The problem at this site on the Staphylococcus ATP-dependent DNA helicase RecQ is one of mixed chemistry. Leucines and tyrosines lie among lysines and a glutamate on a helical surface, so a binder has to cover greasy side chains without burying a charge that has no partner. The binder here is a 113-residue nanobody.

Target sequence: MILQLKKLLSNEVEVFTTPFKQKATEKVFINTVEGVDRVLFSQLVEVRKKLSDKLTIAPVSIFSDYTLEEFAKRKPASKQDMINIDGVGSYKLKHYCPAFLETIQNYKAKV

Starting nanobody: QVQLQESGGGLVQPGGSLRLSCAASGTVSSFIDSGWYRQAPGKERELVASISFLGNKKYAESVEGRFTISRDNVKNTLYLQMNSLKPEDTAMYYCRDDWIESWGQGTQVTVSS

This is the structural model for those sequences.
């Protein structure tokens, strides 16, 4: 139980405390290359904040953290890819998604 | 609902410069994603320059290096600086705010000796 909490709270602890599930840890870690997914997620959170400030609405009204985590994980390349992600409807696809798509595309071009 | 008003057009000699401005009446336009278009007689309206929310700029090949799009987020004003103007730049110029899907009435730019 305590070991599981340490695993959830720290990546370094996960490396030291998961000798029996290294394969699953590596698969999840590969999907977030060296915290690159965490870096992208941070950038998407910044975009959400800038957009919500400009529009004077709550950040969650743009996209939830869950949806931004899916963006950082799946790295959609098009609106067609984005509409299939939970939390993306036609209004958000038209108005909000362009900024996030551009961020993802720019991120992928540098990495 | 919101009207966009272009200004800054006029008659100019080849090689000259003009700066177009686009202002919104009302509080709904923010130029989050916006652009300048132009239409010459007998031609279709074409994109000249665009600027995204993140500030990325795109230009038509025919104007790249000569035109600069910019946005003033405090004044909610969109600009097009046009340098090294050529007769082929003669057209009615329109601004567009993609958020409200609205056009201005246009400002005429004429490049002639």
């Amino acid at each position: 139980m305590i070991l599981q909490l340490k695993k959830l709270l720290s990546n370094e602890v996960e490396v030291f405390t998961t000798p029996f599930k290294q394969k699953a840890t590596e698969k999840v870690f590969i999907n977030t290359v060296e915290g690159v997914d965490r870096v992208l997620f941070s950038q998407l959170v910044e975009v959400r904040k800038k957009l919500s400030d400009k529009l004077t609405i709550a950040p969650v009204s743009i996209f939830s953290d869950y949806t931004l985590e899916e963006f950082a994980k799946r790295k959609p390349a098009s609106k067609q890819d984005m509409i299939n992600i939970d939390g993306v409807g036609s209004y958000k696809l038209k108005h909000y998604c362009p900024a996030f798509l551009e961020t993802i595309q720019n991120y992928k071009a540098k990495v | 609902q919101v009207q966009l008003q272009e200004s800054g057009g006029g008659l100019v000699q080849p090689g000259g410069s003009l700066r177009l401005s686009c202002a919104a009446s009302g509080t709904v336009s923010s130029f989050i994603d916006s652009g300048w278009y132009r239409q010459a007689p007998g031609k279709e309206r074409e994109l000249v320059a665009s600027i995204s929310f993140l500030g990325n700029k795109k230009y038509a090949e025919s104007v790249e290096g000569r035109f600069t799009i910019s946005r003033d987020n405090v004044k909610n004003t969109l600009y097009l600086q046009m340098n090294s103007l050529k007769p082929e730049d003669t057209a009615m110029y329109y601004c567009r705010d993609d958020w409200i899907e609205s056009w201005g009435q246009g400002t005429q730019v004429t490049v002639s000796s």

Numbering is sequential along each chain and follows no antibody scheme. All structures are computed, and every change in binding is a model's judgment of the predicted interface, with nothing measured. Substitutions are always in the nanobody, and each design is built on the best one so far, which I call the baseline.

Design 1 makes S30E, F53N and L54I. In the starting baseline, CDR1 Ser30 grazes target Lys54, while in CDR2 Phe53 lies against target Lys50, Leu51 and Lys54, and Leu54 against Glu102 and Thr103. Predicted binding is greatly diminished, and no reliable docking emerges. A small polar asparagine probably cannot replace a ring that covers a leucine and two lysine stems, though the other changes may contribute.

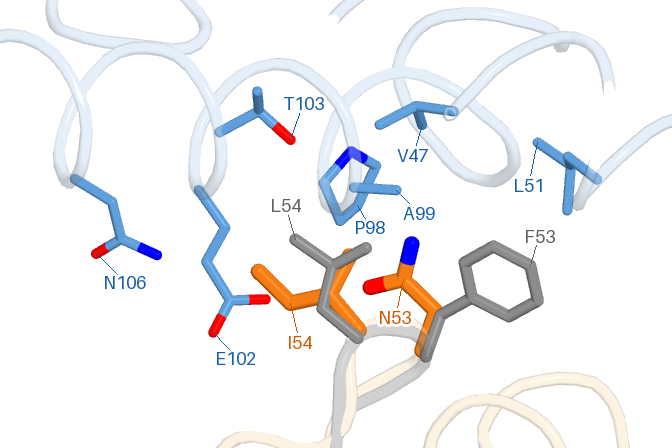
F53N and L54I overlaid on the baseline pose near target Leu51, Glu102 and Thr103, with old side chains gray, new ones orange and target residues blue. In every panel, a dashed line is a polar contact in that particular model; the description keeps to bonds found in a majority of the models.

Design 2 combines L54I, N56T and W99F. Leu54 and Asn56 both rest on target Glu102, Asn56 with a hydrogen bond, and CDR3 Trp99 covers target Leu55, His95 and Tyr96. With these in place, the nanobody is predicted to outbind the baseline, and all three carry forward. Phe99 keeps the tryptophan's partners and adds a backbone hydrogen bond to His95. Ile54 still touches Glu102, and Thr56 still bonds to it. Elsewhere, Ile32 reaches target Leu51 and Ser30 gains a backbone hydrogen bond to target Lys54, although binder Arg71 brings a like charge near that lysine. The smaller ring may let the loops settle closer, but its share cannot be separated.

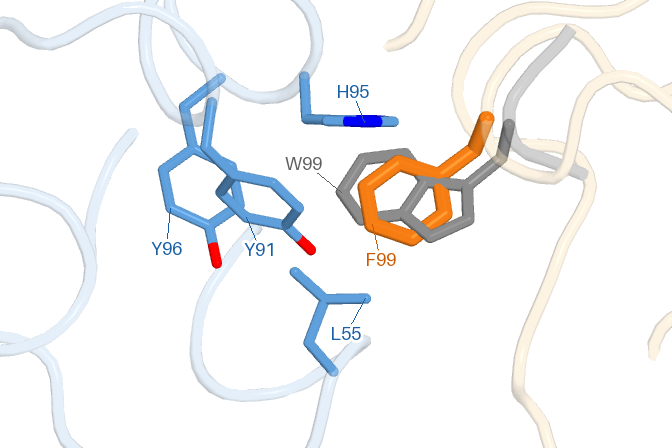
W99F beside target Leu55, Tyr91, His95 and Tyr96.

Design 3 tries I32Y, S52D and I54V. Ile32 sits on target Leu51, Lys54 and Leu55, Ser52 hydrogen-bonds to target Glu102, and Ile54 leans on the same glutamate. Modelled binding worsens sharply, leaving no trustworthy pose. Aspartate likely repels the carboxylate that serine bonded to, and tyrosine may be too bulky for the isoleucine's place.

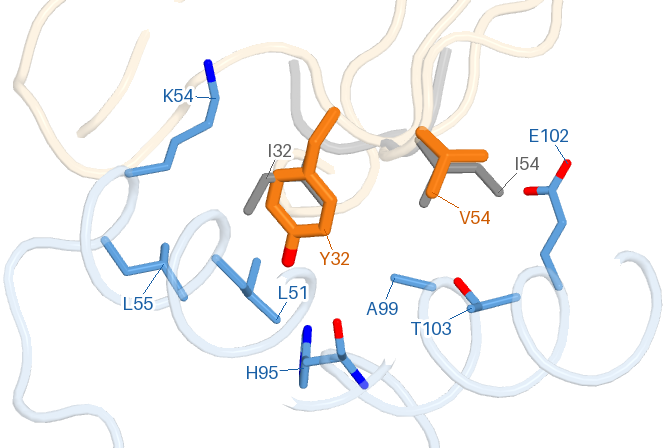
I32Y and I54V overlaid on the baseline pose near target Leu51, Leu55 and Glu102.

Design 4 brings S29E, F53M and I54Y. Ser29 has no steady partner, Phe53 now touches target Ala99 as well as Lys50, Leu51 and Lys54, and Ile54 meets Glu102. In the prediction this looks like a much worse binder than the baseline, and its placement is uncertain. Methionine is greasy but lacks a flat, rigid face, and tyrosine could crowd the target helix.

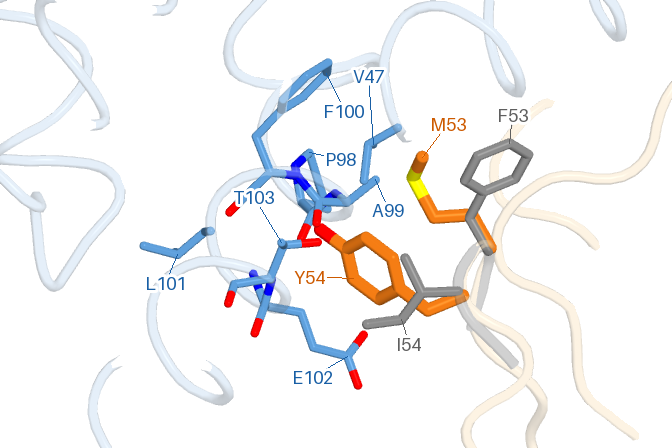
F53M and I54Y overlaid on the baseline pose near target Val47, Ala99, Glu102 and Thr103.

Design 5 has I32R, D33N and F53Y. Ile32 and Phe53 share target Leu51 and Lys54, while Asp33 only brushes target Pro98. The set seems to hurt predicted binding badly, and no convincing complex forms. Arginine would put a positive charge among leucines and next to a lysine, which could be enough to explain it, so this says little about tyrosine at 53.

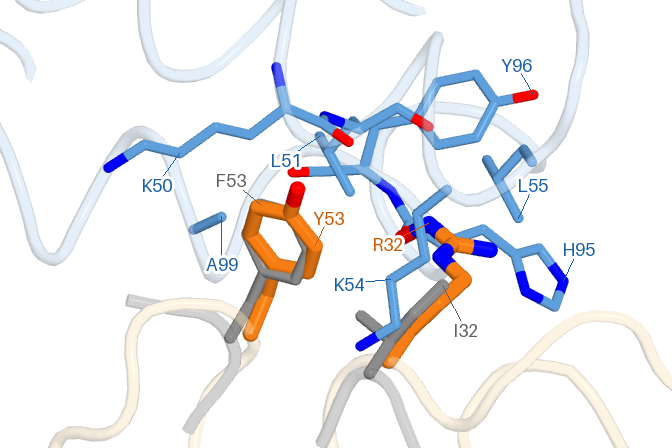
F53Y and I32R with target Lys50, Leu51, Lys54 and Leu55.

Design 6 pairs F31D with S52Y. Phe31 makes no lasting target contact, and Ser52 bonds to target Glu102. Computed binding is heavily reduced, with no dependable pose. Tyrosine keeps a hydroxyl but holds it much farther out, probably overshooting the glutamate. Losing Phe31 might also disturb the shape of CDR1.

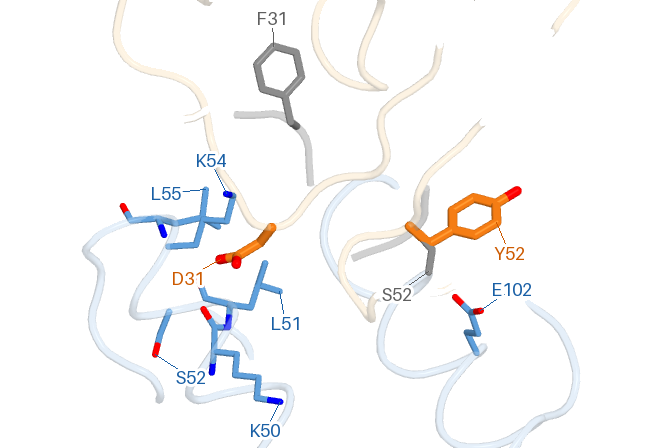
F31D and S52Y overlaid on the baseline pose near target Leu51, Lys54 and Glu102.

Design 7 introduces V28T, S29A and E101D. Val28 and Ser29 have no regular hold on the target, whereas CDR3 Glu101 forms a salt bridge with target Lys94. So altered, the nanobody is expected to bind better than the baseline, and it takes over that role. Asp101 keeps the bridge with a shorter side chain, Thr28 makes a backbone hydrogen bond to target Lys54, and Ala29 lightly touches Lys54 and Leu55. Binder Arg71 is no longer close to Lys54. A better seated CDR1 and less repulsion are both plausible reasons.

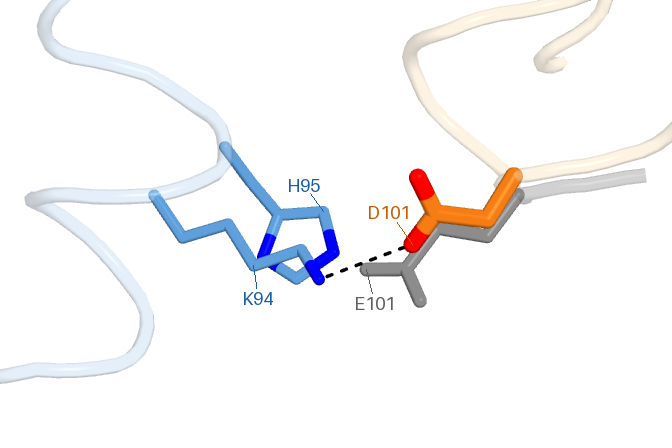
E101D with target Lys94 and His95.

Design 8 applies I32L, I54L and T56N, the latter two restoring starting residues. Ile32 spans target Leu51, Lys54 and Leu55, while Ile54 and Thr56 engage Glu102. Predicted binding worsens. The Glu102 contacts survive, but Leu32 loses Leu55. Leucine has the same atoms as isoleucine, branched differently, so shape may matter here, although the two reversions could also cost something.

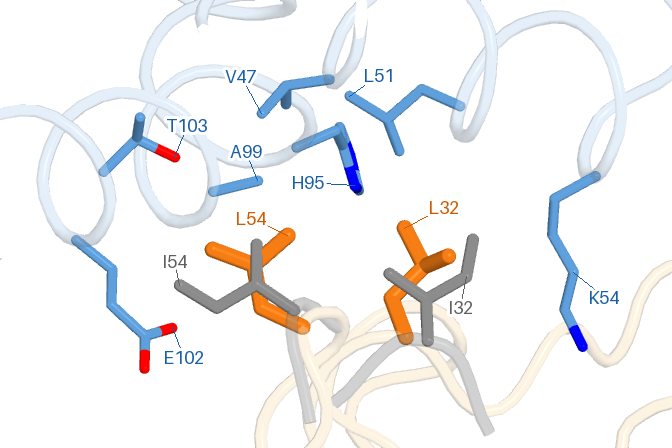
I32L and I54L near target Leu51, Lys54, Glu102 and Thr103.

Design 9 uses T28S, I32L and F99L. Thr28 has its backbone bond to target Lys54, and Ile32 and Phe99 meet over target Leu55, with Phe99 also covering His95 and Tyr96. This variant models as a far weaker binder than the baseline. Ser28 loses contact, Leu32 only skims Leu51 and His95, and Leu99 retains just His95. The Asp101 salt bridge goes and Arg71 returns toward Lys54. Binder Ser30 and Phe31 pick up contacts with that lysine, but these apparently cannot make up for the lost hydrophobic packing.

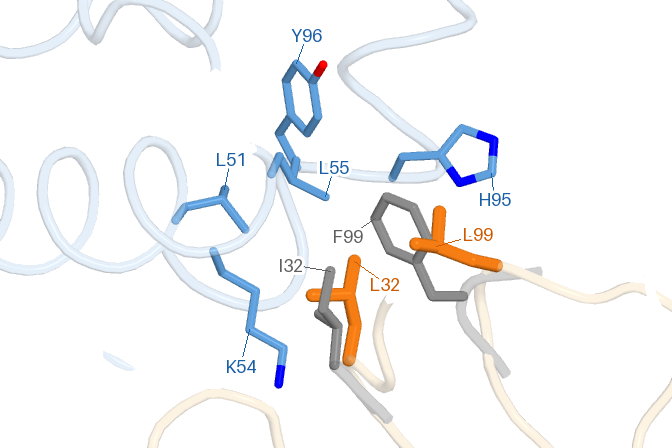
F99L and I32L with target Leu51, Leu55, His95 and Tyr96.

Design 10 makes S30N and F99D. Ser30 has a backbone hydrogen bond to target Lys54, and Phe99 lies on Leu55, His95 and Tyr96. The pair appears very harmful to computed binding, and the docking becomes unreliable. The likelier cause is aspartate, which is costly to strip of water and offers little surface to a leucine and two rings.

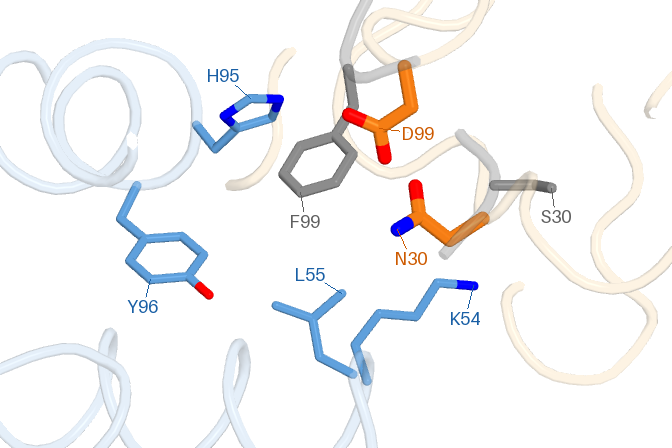
F99D and S30N overlaid on the baseline pose near target Lys54, Leu55, His95 and Tyr96.

Design 11 examines F53M, F99L and D101E. The phenylalanines cover the patches around target Leu51 and Tyr96 respectively, and Asp101 pairs with target Lys94. Expected binding is severely diminished, with no settled pose. Glutamate has already formed that bridge in earlier designs, so suspicion falls on losing both rings.

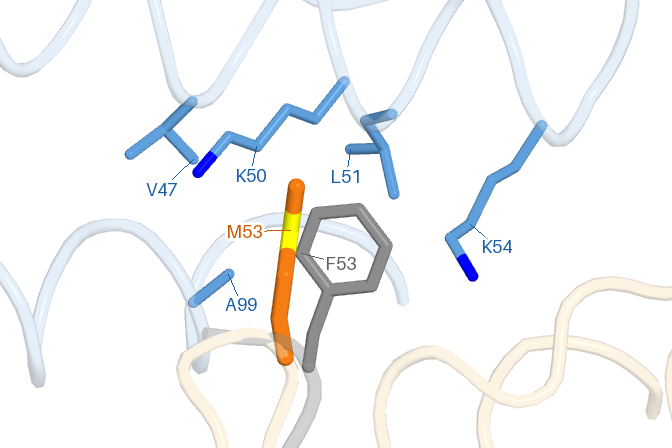
F53M among target Val47, Lys50, Leu51, Lys54 and Ala99.

Design 12 carries S30T, F53A and I54G. Ser30 bonds to target Lys54, Phe53 covers Leu51 and its neighbors, and Ile54 rests against Glu102. With these substitutions, the nanobody is predicted to fall far below the baseline and cannot be placed with confidence. Alanine and glycine remove most of CDR2's nonpolar surface, presumably leaving too little to pack.

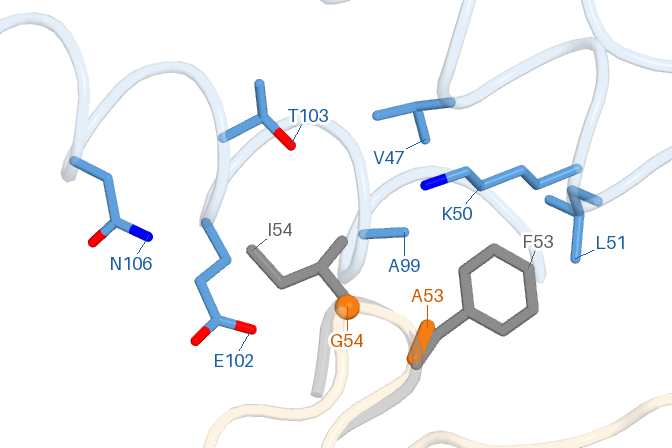
F53A and I54G overlaid on the baseline pose near target Leu51, Ala99 and Glu102.

Design 13 joins I32L, S52M and F99L. Ile32 and Phe99 both contact target Leu55, and Ser52 bonds to target Glu102. Modelled binding drops steeply, and no credible pose remains. The two leucines already packed poorly in design 9, which still docked. Methionine lacks serine's hydroxyl and may add a further penalty.

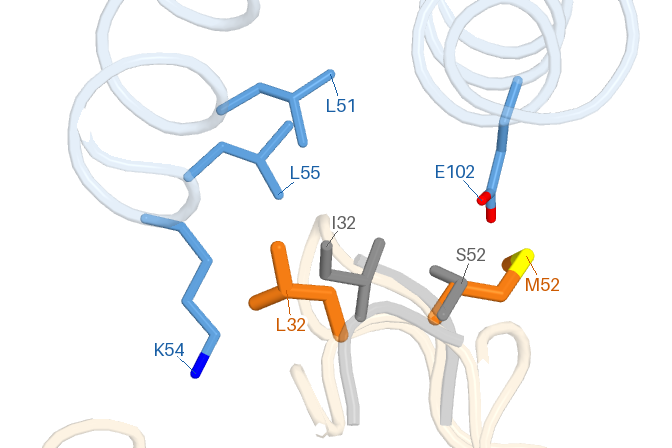
I32L and S52M overlaid on the baseline pose near target Leu51, Leu55 and Glu102.

Design 14 changes two residues without steady target contacts, through S34A in CDR1 and I100F in CDR3. The variant looks like a better binder in the model and becomes the baseline. Neither new side chain engages the target, but binder Ala29 now packs properly against target Lys54 and Leu55. An indirect effect on loop positioning is possible, though the contacts do not show how it would arise.

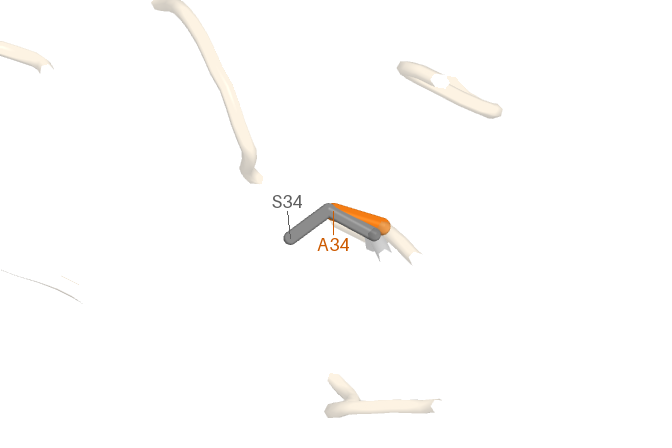
S34A, with no target residue near enough to draw.

Design 15 involves S30I, S52T and F99H. Ser30 and Ser52 hydrogen-bond to target Lys54 and Glu102 respectively, and Phe99 covers Leu55, His95 and Tyr96, with a backbone bond to His95. These substitutions seem to hurt predicted binding greatly. All three hydrogen bonds persist, and Thr52 even adds packing on Glu102, but His99 loses Tyr96 and Ala29 loses its packing on Lys54. A smaller, more polar ring probably suits this patch less well, and keeping the hydrogen bonds does not appear to be enough.

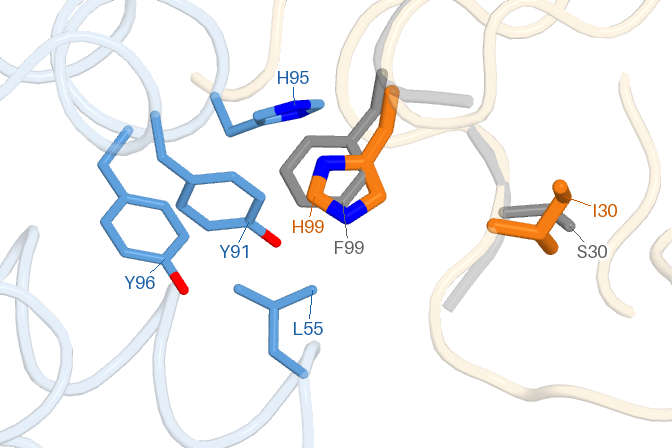
F99H and S30I with target Leu55, Tyr91, His95 and Tyr96.

Design 16 tests S30D, I32M and F99L. Ser30 bonds to target Lys54, while Ile32 and Phe99 cover the stretch from target Leu51 to Tyr96. Computed binding is strongly diminished, and the pose is unresolved. Aspartate might attract the lysine, but a flexible methionine and a missing ring likely undo the packing beside it.

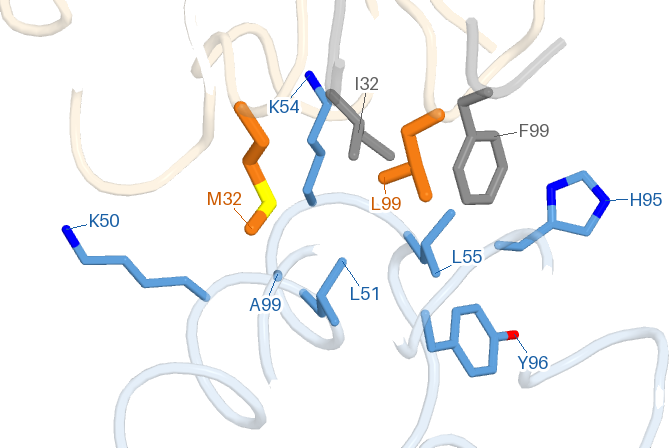
F99L and I32M near target Leu51, Leu55, His95 and Tyr96.

The best overall is design 14, predicted to bind far better than the starting nanobody and with a confidently modelled interface. It carries V28T, S29A, S34A, L54I, N56T, W99F, I100F and E101D.

Final sequence: QVQLQESGGGLVQPGGSLRLSCAASGTTASFIDAGWYRQAPGKERELVASISFIGTKKYAESVEGRFTISRDNVKNTLYLQMNSLKPEDTAMYYCRDDFFDSWGQGTQVTVSS

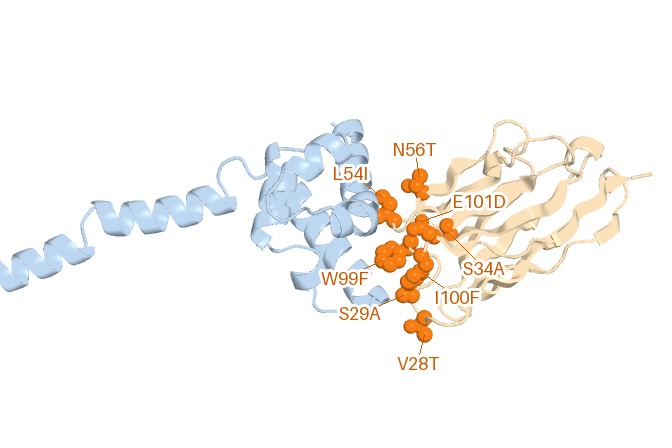
The whole final complex, with the target pale blue, the nanobody pale orange and side chains that differ from the start as orange spheres.

The predictions favor a closely fitted hydrophobic center: binder Ile32 on target Leu51, Lys54 and Leu55, Phe53 on Lys50, Leu51, Lys54 and Ala99, and Phe99 on Leu55, His95 and Tyr96. Around it they favor compact partners for the target's charges. Glu102 takes hydrogen bonds from binder Ser52 and Thr56, with Ile54 alongside, and Lys94 pairs with binder Asp101. Target Lys54 is held by packing from Ala29, a backbone hydrogen bond with Ser30 and a hydrogen bond from framework Asn73.

The models argue against charge at binder positions 32 or 99, an acidic or bulky residue at 52, giving up the ring at 53 or 99, and treating leucine or methionine as interchangeable with Ile32. Since every design changes several residues at once, these preferences are inferred from recurring patterns, and none is established for a single substitution.